# Antibody mutations at the surface of human immunoglobulin superfamily member 5

The target is the Ig-like V-type domain of human immunoglobulin superfamily member 5.

Target sequence: NEVIEGPQNARVLKGSQARFNCTVSQGWKLIMWALSDMVVLSVRPMEPIITNDRFTSQRYDQGGNFTSEMIIHNVEPSDSGNIRCSLQNSRLHGSAYLTVQ

Starting antibody Fv, with heavy and light chains each numbered sequentially: VH: QVQLVQSGAEVKKPGASVKVSCKASGYTFTDYSIHWVRQAPGQGLEWMGYIAKYTGVAKYAQNFQDRVTMTRDTSISTAYMELSRLRSDDTAVYYCARENYAYTFDGFAYWGQGTTVTVSS VL: DIVMSQSPSSLSASVGDRVTITCKSSQSELYSEVLKSTLAWYQQKPGKSPKLLIYWGSTRASGVPDRFSGSGSGTDFTLTISSLQPEDFATYYCQQQINSVTFGQGTKLEIK

A model of the two together, with the target as the first chain:
């Protein structure tokens, strides 16, 4: 009920950046970004929590909704897999697939 | 009922390889990741890696990166873990485990019975 | 890698006792909510596979008695057994799932 729009599939070249957006409604407390079912980045309303140097975030506010952008730096073919944004303690999520060629 | 059934005990010499199987039943095999965890005698649990749901892409713990291969055969709902260049300190019980619910980071609710691998000179 | 340090490493207690087992993360307190959201507790008896008790830091898994509870703040997370039963004597492990899976080293709970 809080994920309005999930990430979209991406195909990127080895060594470049991959970017994924997740838009959530007001009242969220923590967004968790996962790559192949492991949390790699989390975002709180005031600040991101970066768990890996290769995973950073940007934020965009649009009319009360919040968009988190996860940026994966220096992608490798082994990074190919399921991308997910999910809310804390919830089964609500958006999913996409990263292909690194 | 969700069930994970592993292959039987193995005795190996240093330098050999071992391949442990984990046959799943009672759910849609490709909807859940399969993790591999080992436990040396008298020691705690050590995560080895996993096979991601849907894609079947494996990711390995750093300690095992160069020696482990994890695969699956979706036609028979079976996951495999192969550990090469075995050493005596690889003696352990090896478990396969499945996550509780898909998509939620909620621990491993289902475990195989364990496979004892003994590595001795 | 995140290290999850459990304390105590072993503990003796009697049936009916209240027991608390602690799991401490090597990460900064910035990760408290993320750690909790991936944190699980397991029970393991000799010769048996681990059994999931708690996930998301405080949510009991299906079929787990309500005497088991989980909580956490900052980098410290606890499993509490409010009134020990004979079947609760086992080894307990915490687990996190950020970037990789890491287990604590275990806490052995023995009958006094």
């Amino acid at each position: 009920n809080e994920v309005i729009e999930g990430p979209q599939n991406a195909r990127v070249l080895k060594g470049s950046q991959a970017r994924f957006n997740c838009t959530v409604s007001q009242g969220w407390k923590l967004i968790m970004w996962a790559l192949s079912d492991m949390v790699v980045l989390s975002v709180r309303p005031m600040e991101p929590i970066i768990t890996n140097d290769r995973f950073t975030s940007q934020r965009y506010d649009q009319g009360g909704n919040f968009t988190s952008e996860m940026i994966i730096h220096n992608v490798e073919p082994s990074d190919s897999g399921n991308i997910r944004c999910s809310l804390q303690n919830s089964r609500l999520h958006g999913s996409a697939y990263l292909t690194v060629q | 009922q969700v069930q994970l059934v592993q292959s039987g005990a193995e005795v190996k010499k240093p330098g050999a390889s071992v391949k442990v199987s984990c046959k799943a039943s009672g759910y849609t095999f490709t909807d859940y990741s399969i993790h591999w965890v080992r436990q040396a005698p008298g020691q705690g649990l050590e995560w080895m890696g996993y096979i991601a749901k849907y894609t079947g892409v494996a990711k390995y713990a750093q300690n095992f990166q160069d020696r482990v291969t994890m695969t699956r055969d979706t036609s028979i709902s079976t996951a495999y873990m192969e550990l090469s260049r075995l050493r005596s300190d690889d003696t352990a019980v090896y478990y396969c485990a499945r996550e509780n619910y898909a998509y939620t980071f909620d621990g491993f609710a289902y475990w195989g019975q364990g496979t004892t691998v003994t590595v001795s000179s | 890698d995140i290290v999850m340090s459990q304390s105590p490493s072993s503990l003796s207690a009697s049936v009916g006792d209240r027991v608390t087992i602690t799991c401490k993360s090597s990460q900064s307190e910035l990760y408290s909510e993320v750690l909790k959201s991936t944190l699980a507790w397991y029970q393991q008896k000799p010769g048996k596979s681990p059994k999931l008790l708690i996930y998301w830091g405080s949510t009991r898994a299906s079929g787990v008695p309500d005497r088991f509870s989980g909580s956490g703040s900052g980098t410290d997370f606890t499993l509490t057994i409010s009134s020990l039963q004979p079947e609760d004597f086992a080894t307990y492990y915490c687990q996190q799932q950020i970037n990789s899976v890491t287990f604590g080293q275990g806490t052995k709970l023995e009958i006094k």

Every complex here is modelled, so structures and binding outcomes alike are predictions, not measurements.

## Mutant 1

Suppose heavy Y101→D is introduced. What happens to binding?

Prediction: It likely improves.

In CDR-H3, the tyrosine rests against target R91, whereas aspartate finds no lasting partner. Light V34 also gains contact with target M32. A negative charge near R91 may help, although no salt bridge appears here. This mutant becomes the working design.

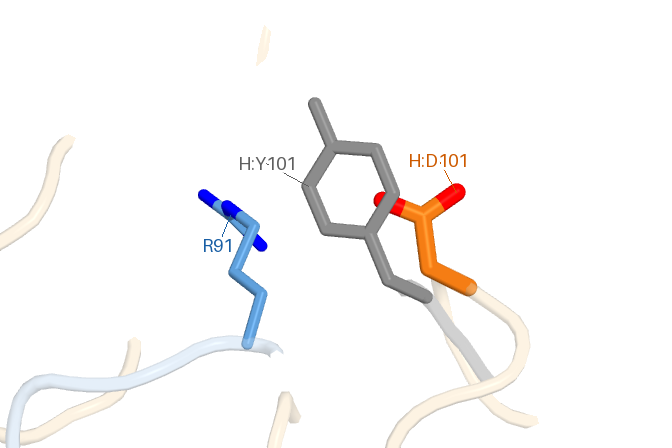
Heavy Y101→D beside target R91, with the old side chain gray, the new one orange and target residues blue. In every panel, a dashed line is a polar contact in that particular model; a bond that most other predictions lack is treated as absent in the text.

## Mutant 2

Does heavy S33→R/A52→Y leave binding unchanged?

Prediction: No, it drops sharply.

Heavy S33 hydrogen-bonds to target D37, and heavy A52 grazes target S36. Larger side chains might crowd this spot, but the mutant cannot be placed reliably on the target, so the cause is uncertain.

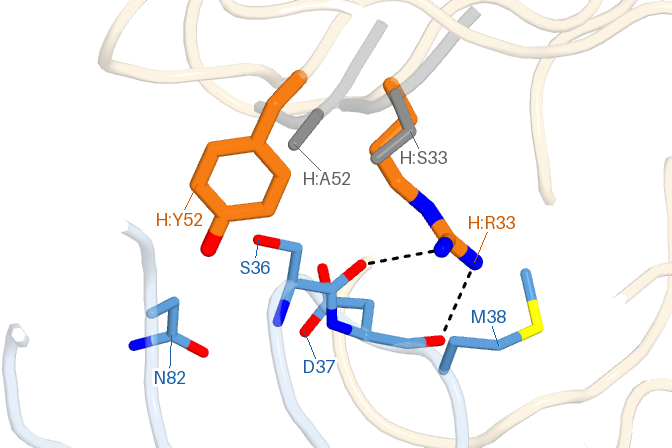
Heavy S33→R/A52→Y with target S36, D37, M38 and N82.

## Mutant 3

Where does heavy Y103→W land relative to the working design?

Prediction: On par.

Tryptophan keeps the tyrosine's packing against target H93 and also reaches R91. The larger ring brings no evident benefit, and tyrosine stays.

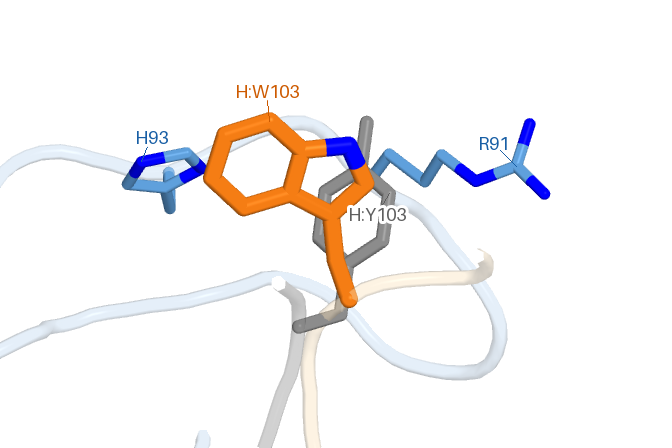
Heavy Y103→W with target R91 and H93.

## Mutant 4

Suppose heavy F105→Y and light Y31→L/V34→I arrive together. How does binding respond?

Prediction: It probably weakens.

Heavy 105 loses contact with target M38. Light 31 keeps target T51 but gives up I49 and a hydrogen bond to the I50 backbone, which leucine's side chain cannot make. Light 34 trades target M32 for I49. Any of these could contribute, and none is kept.

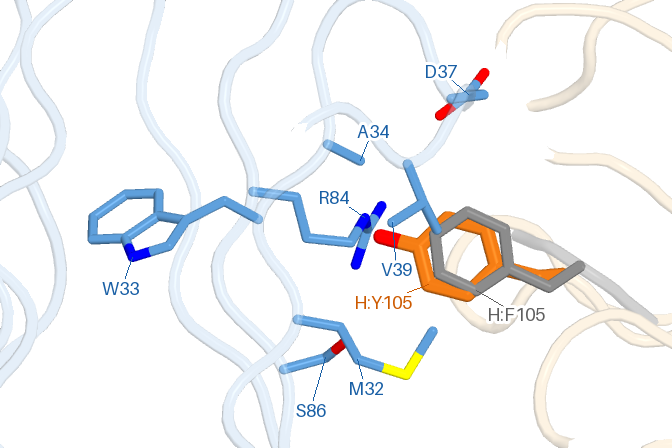
Heavy F105→Y with nearby target residues, including M32, A34 and V39.

## Mutant 5

Is binding unchanged by heavy K53→R/T55→N/D106→E?

Prediction: No, it goes up.

Heavy R53 preserves lysine's salt bridge to target D37. Where threonine only brushes the surface, heavy N55 hydrogen-bonds to target Y97 and the S80 backbone. Heavy E106 forms a salt bridge with target R91, perhaps because glutamate reaches farther than aspartate. Elsewhere, light E33 pairs with target R44. All three mutations carry forward, their separate effects unresolved.

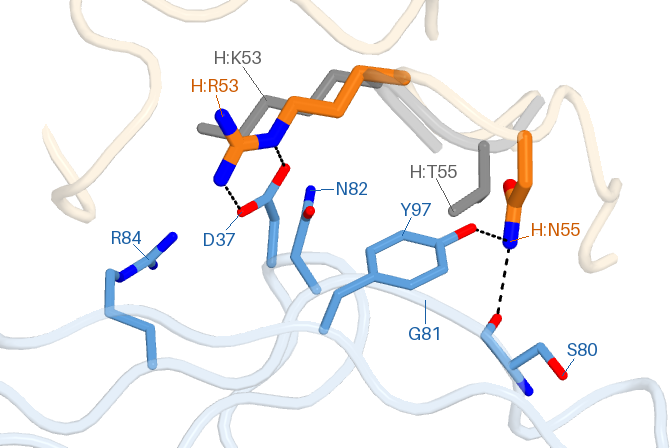
Heavy K53→R/T55→N with target D37, S80, R84 and Y97.

## Mutant 6

Where does light S100→T stand against the working design?

Prediction: Level with it.

Both side chains merely skim target M38 from CDR-L3, so the added methyl group seems to have little to do. Serine stays.

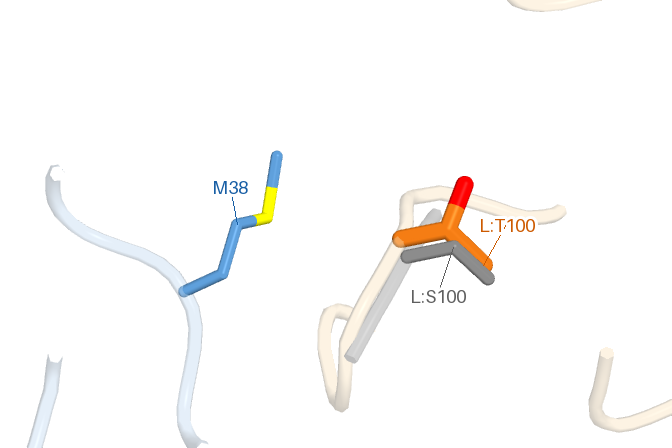
Light S100→T beside target M38.

## Mutant 7

Suppose the antibody takes on heavy F105→N. What becomes of binding?

Prediction: It likely strengthens.

Phenylalanine lies against target M32, A34, D37, M38 and V39. Asparagine instead hydrogen-bonds to target R84 and the D37 backbone. An amide, able to donate and accept hydrogen bonds, may suit this polar edge of a hydrophobic patch. The mutation joins the working design even though light E33, S37 and Q97 each lose a polar contact.

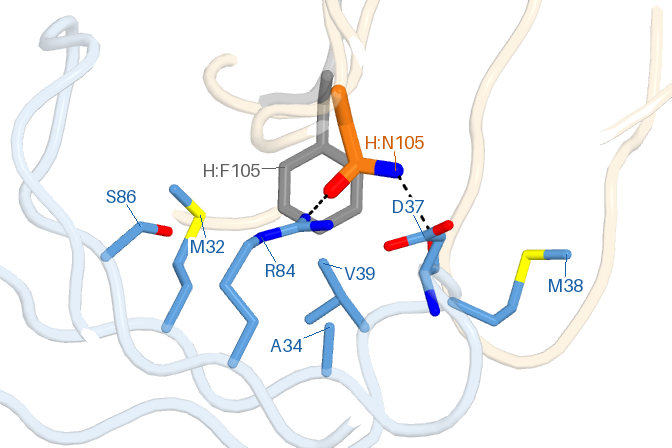
Heavy F105→N among target M32, D37, M38, V39 and R84.

## Mutant 8

Does light S37→D/W56→Y leave binding as it is?

Prediction: No, it falls steeply.

Light 37 loses its hydrogen bond to target Q88 and most of its contact with M32. Light 56 no longer covers target N89 and S90, perhaps because its ring is smaller. Heavy-chain contacts with target R91 and D37 suffer too. The working design keeps serine and tryptophan.

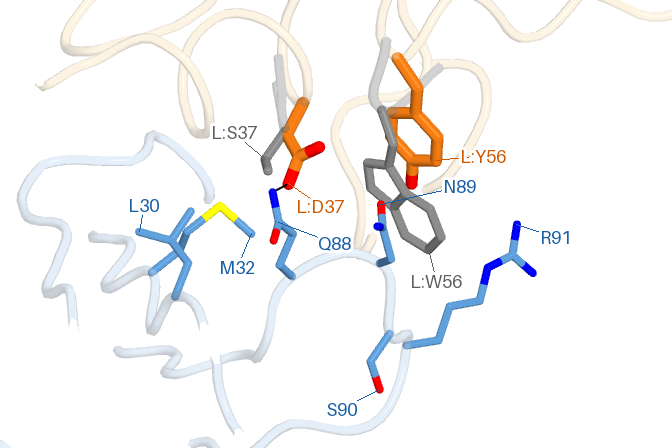
Light S37→D/W56→Y with target M32, Q88, N89 and S90.

## Mutant 9

How does light Q97→V compare with the working design?

Prediction: It lands far below.

A main-chain hydrogen bond to target V39 gives way to packing against M38, and heavy N55 loses its bond to target S80. Valine has the same backbone groups, so its branched side chain may act by shifting CDR-L3.

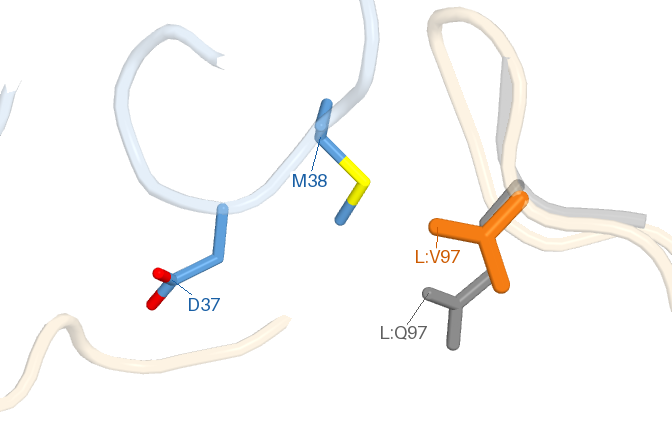
Light Q97→V with target D37 and M38.

## Mutant 10

Suppose heavy T104→A/N105→F is combined with light S37→F. What happens to binding?

Prediction: It probably weakens greatly.

Heavy 104 still touches target R91. Both phenylalanines pack broadly, but heavy 105 forfeits its hydrogen bonds to target D37 and R84, and light 37 its bond to target Q88. Undoing mutant 7 plausibly explains part of the decline. The set is dropped.

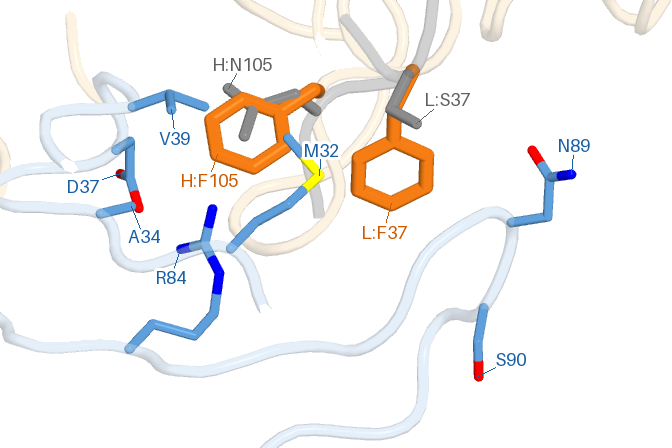
Heavy N105→F and light S37→F with target M32, D37, R84 and N89.

## Mutant 11

Does binding stay the same with heavy A52→V?

Prediction: No, it rises.

Alanine has no stable contact here, while valine settles against target S36, and neighbouring heavy R53 adds packing against target D37. A little extra bulk appears to fill a gap beside CDR-H2. Valine carries forward.

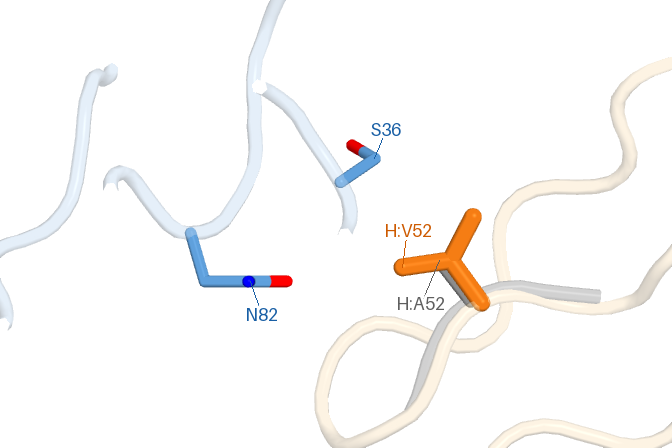
Heavy A52→V with target S36 and N82.

## Mutant 12

Where does heavy Y54→G with light L35→I land relative to the working design?

Prediction: Above it.

Neither position holds a lasting target contact before or after, so direct contacts do not explain the gain. Light L30 newly meets target E47 and I49, which may reflect a loop adjustment. Both mutations are kept.

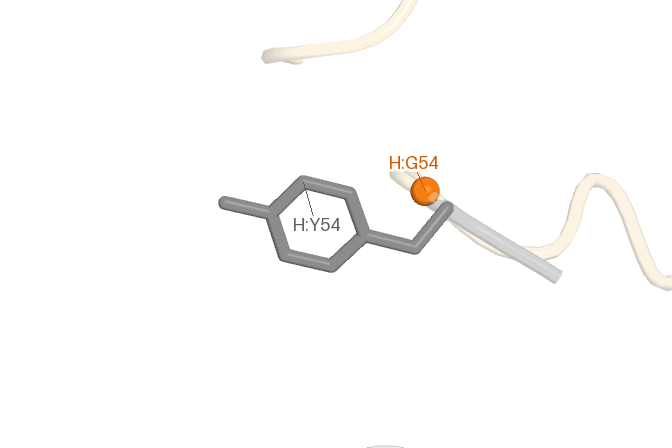
Heavy Y54→G, with no target residue near enough to show.

## Mutant 13

Suppose light V34→L is introduced. How does binding fare?

Prediction: Probably little changes.

Leucine keeps target M32 and S42 and extends to target L30 and I49. Meanwhile, heavy K59 loses target S36 and light V101 loses target M38, possibly cancelling the benefit. Valine stays.

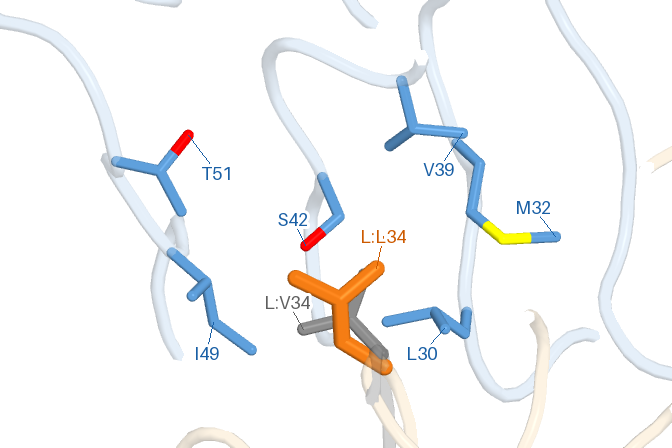
Light V34→L with target L30, M32, S42 and I49.

## Mutant 14

Does heavy Y103→P leave binding unchanged?

Prediction: No, it goes down.

Tyrosine leans on target H93 while its backbone hydrogen-bonds to target R84. Proline loses both and touches R91 instead, and the salt bridge that heavy D101 by now makes with target R91 disappears. Proline's constrained backbone may reshape CDR-H3, and it is not kept.

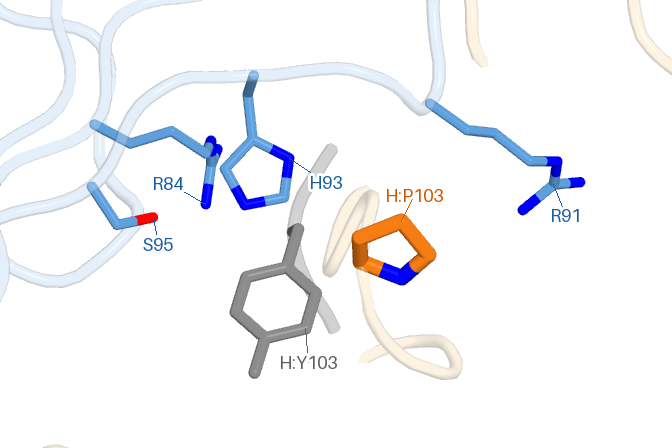
Heavy Y103→P with target R84, R91, H93 and S95.

## Mutant 15

Where does heavy S33→R with light S37→D sit against the working design?

Prediction: Far below it.

Heavy R33 hydrogen-bonds to the backbone of target D37, a residue serine now only grazes, but brings positive charge near target R84. Light 37 swaps its hydrogen bond to target Q88 for one to the N89 backbone. Repulsion or a poorly accommodated carboxylate could be responsible, though neither mutation is tested alone.

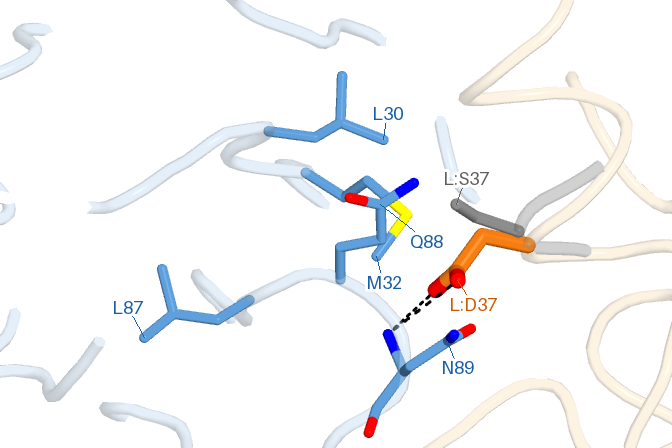
Light S37→D with target L30, M32, Q88 and N89.

## Mutant 16

Suppose the antibody carries heavy S33→K/V52→S. What does binding do?

Prediction: It probably weakens.

Lysine also bonds to the target D37 backbone, while serine surrenders most of valine's contact with target S36. Light S37 loses its bond to target Q88. Reduced packing at heavy 52 would fit mutant 11, but lysine may share the blame. Neither is kept.

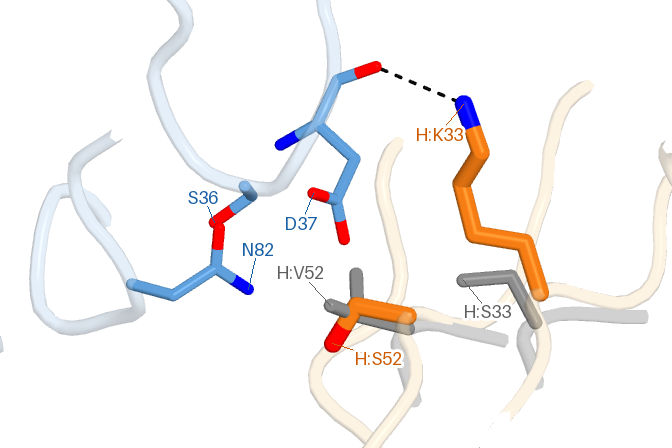
Heavy S33→K/V52→S with target S36, D37 and N82.

## Mutant 17

Is binding unaffected by heavy Y103→D with light S100→P?

Prediction: No, it declines.

Heavy 103 retains its backbone bond to target R84 but loses H93, and light 100 loses its faint contact with target M38. Alongside mutants 3 and 14, this suggests a ring against H93 matters, although the light-chain proline may also cost something. The working design stands.

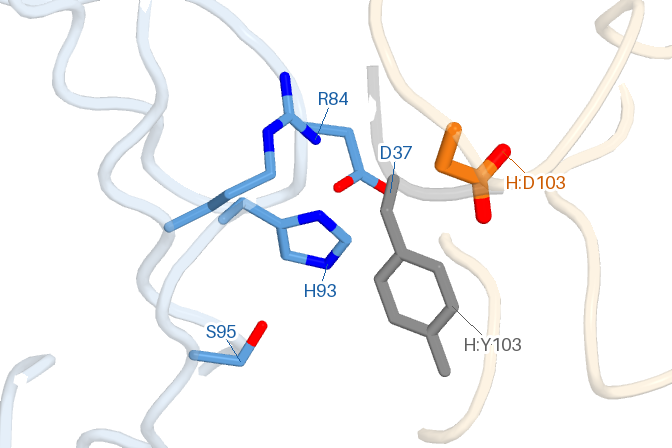
Heavy Y103→D with target D37, R84, H93 and S95.

## Mutant 18

Where does light S37→N land relative to the working design?

Prediction: About even.

Asparagine keeps target M32, adds packing against target L30 and Q88, and moves the hydrogen bond from Q88 to the N89 backbone. Aspartate makes a similar swap in mutant 15, hinting that charge or the accompanying arginine is the trouble there. Serine stays.

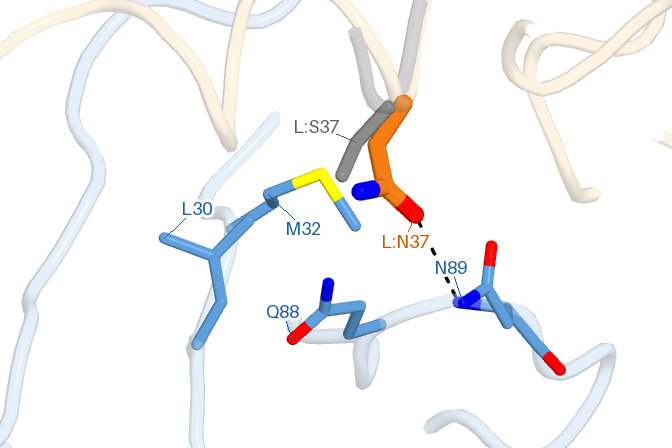
Light S37→N with target L30, M32, Q88 and N89.

## What does this target want from a binder?

The best design overall is mutant 12, predicted to bind far better than the start. It carries heavy A52→V/K53→R/Y54→G/T55→N/Y101→D/F105→N/D106→E and light L35→I.

Final sequence: VH: QVQLVQSGAEVKKPGASVKVSCKASGYTFTDYSIHWVRQAPGQGLEWMGYIVRGNGVAKYAQNFQDRVTMTRDTSISTAYMELSRLRSDDTAVYYCARENDAYTNEGFAYWGQGTTVTVSS VL: DIVMSQSPSSLSASVGDRVTITCKSSQSELYSEVIKSTLAWYQQKPGKSPKLLIYWGSTRASGVPDRFSGSGSGTDFTLTISSLQPEDFATYYCQQQINSVTFGQGTKLEIK

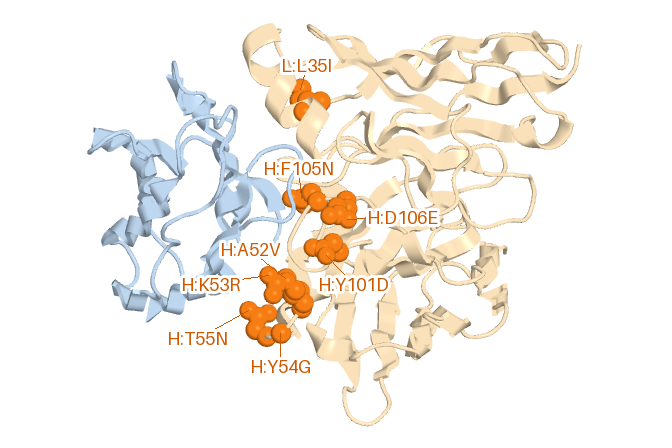
The final complex, with the target pale blue, the antibody pale orange and side chains that differ from the start as orange spheres.

In heavy CDR-H3, the predictions favor acidic residues at 101 and 106 facing target R91, an aromatic ring at 103 against target H93, and asparagine at 105 linking target D37 and R84. In heavy CDR-H2, they favor compact V52 against target S36, positive R53 at target D37 and polar N55 at target Y97.

The favored light chain keeps aromatic Y31 over target I49 and T51, W56 over target N89 and S90, and a small, neutral, polar residue at 37. Light N99 bonds to the target backbone, while heavy W47, heavy Y50 and light V101 pack around target M38.

The predictions disfavor proline at heavy 103 and valine at light 97. Long, positive side chains at heavy 33 and aspartate at light 37 also look unfavorable, though they appear only in combinations. Extra bulk that simply touches more of the target brings no dependable predicted gain.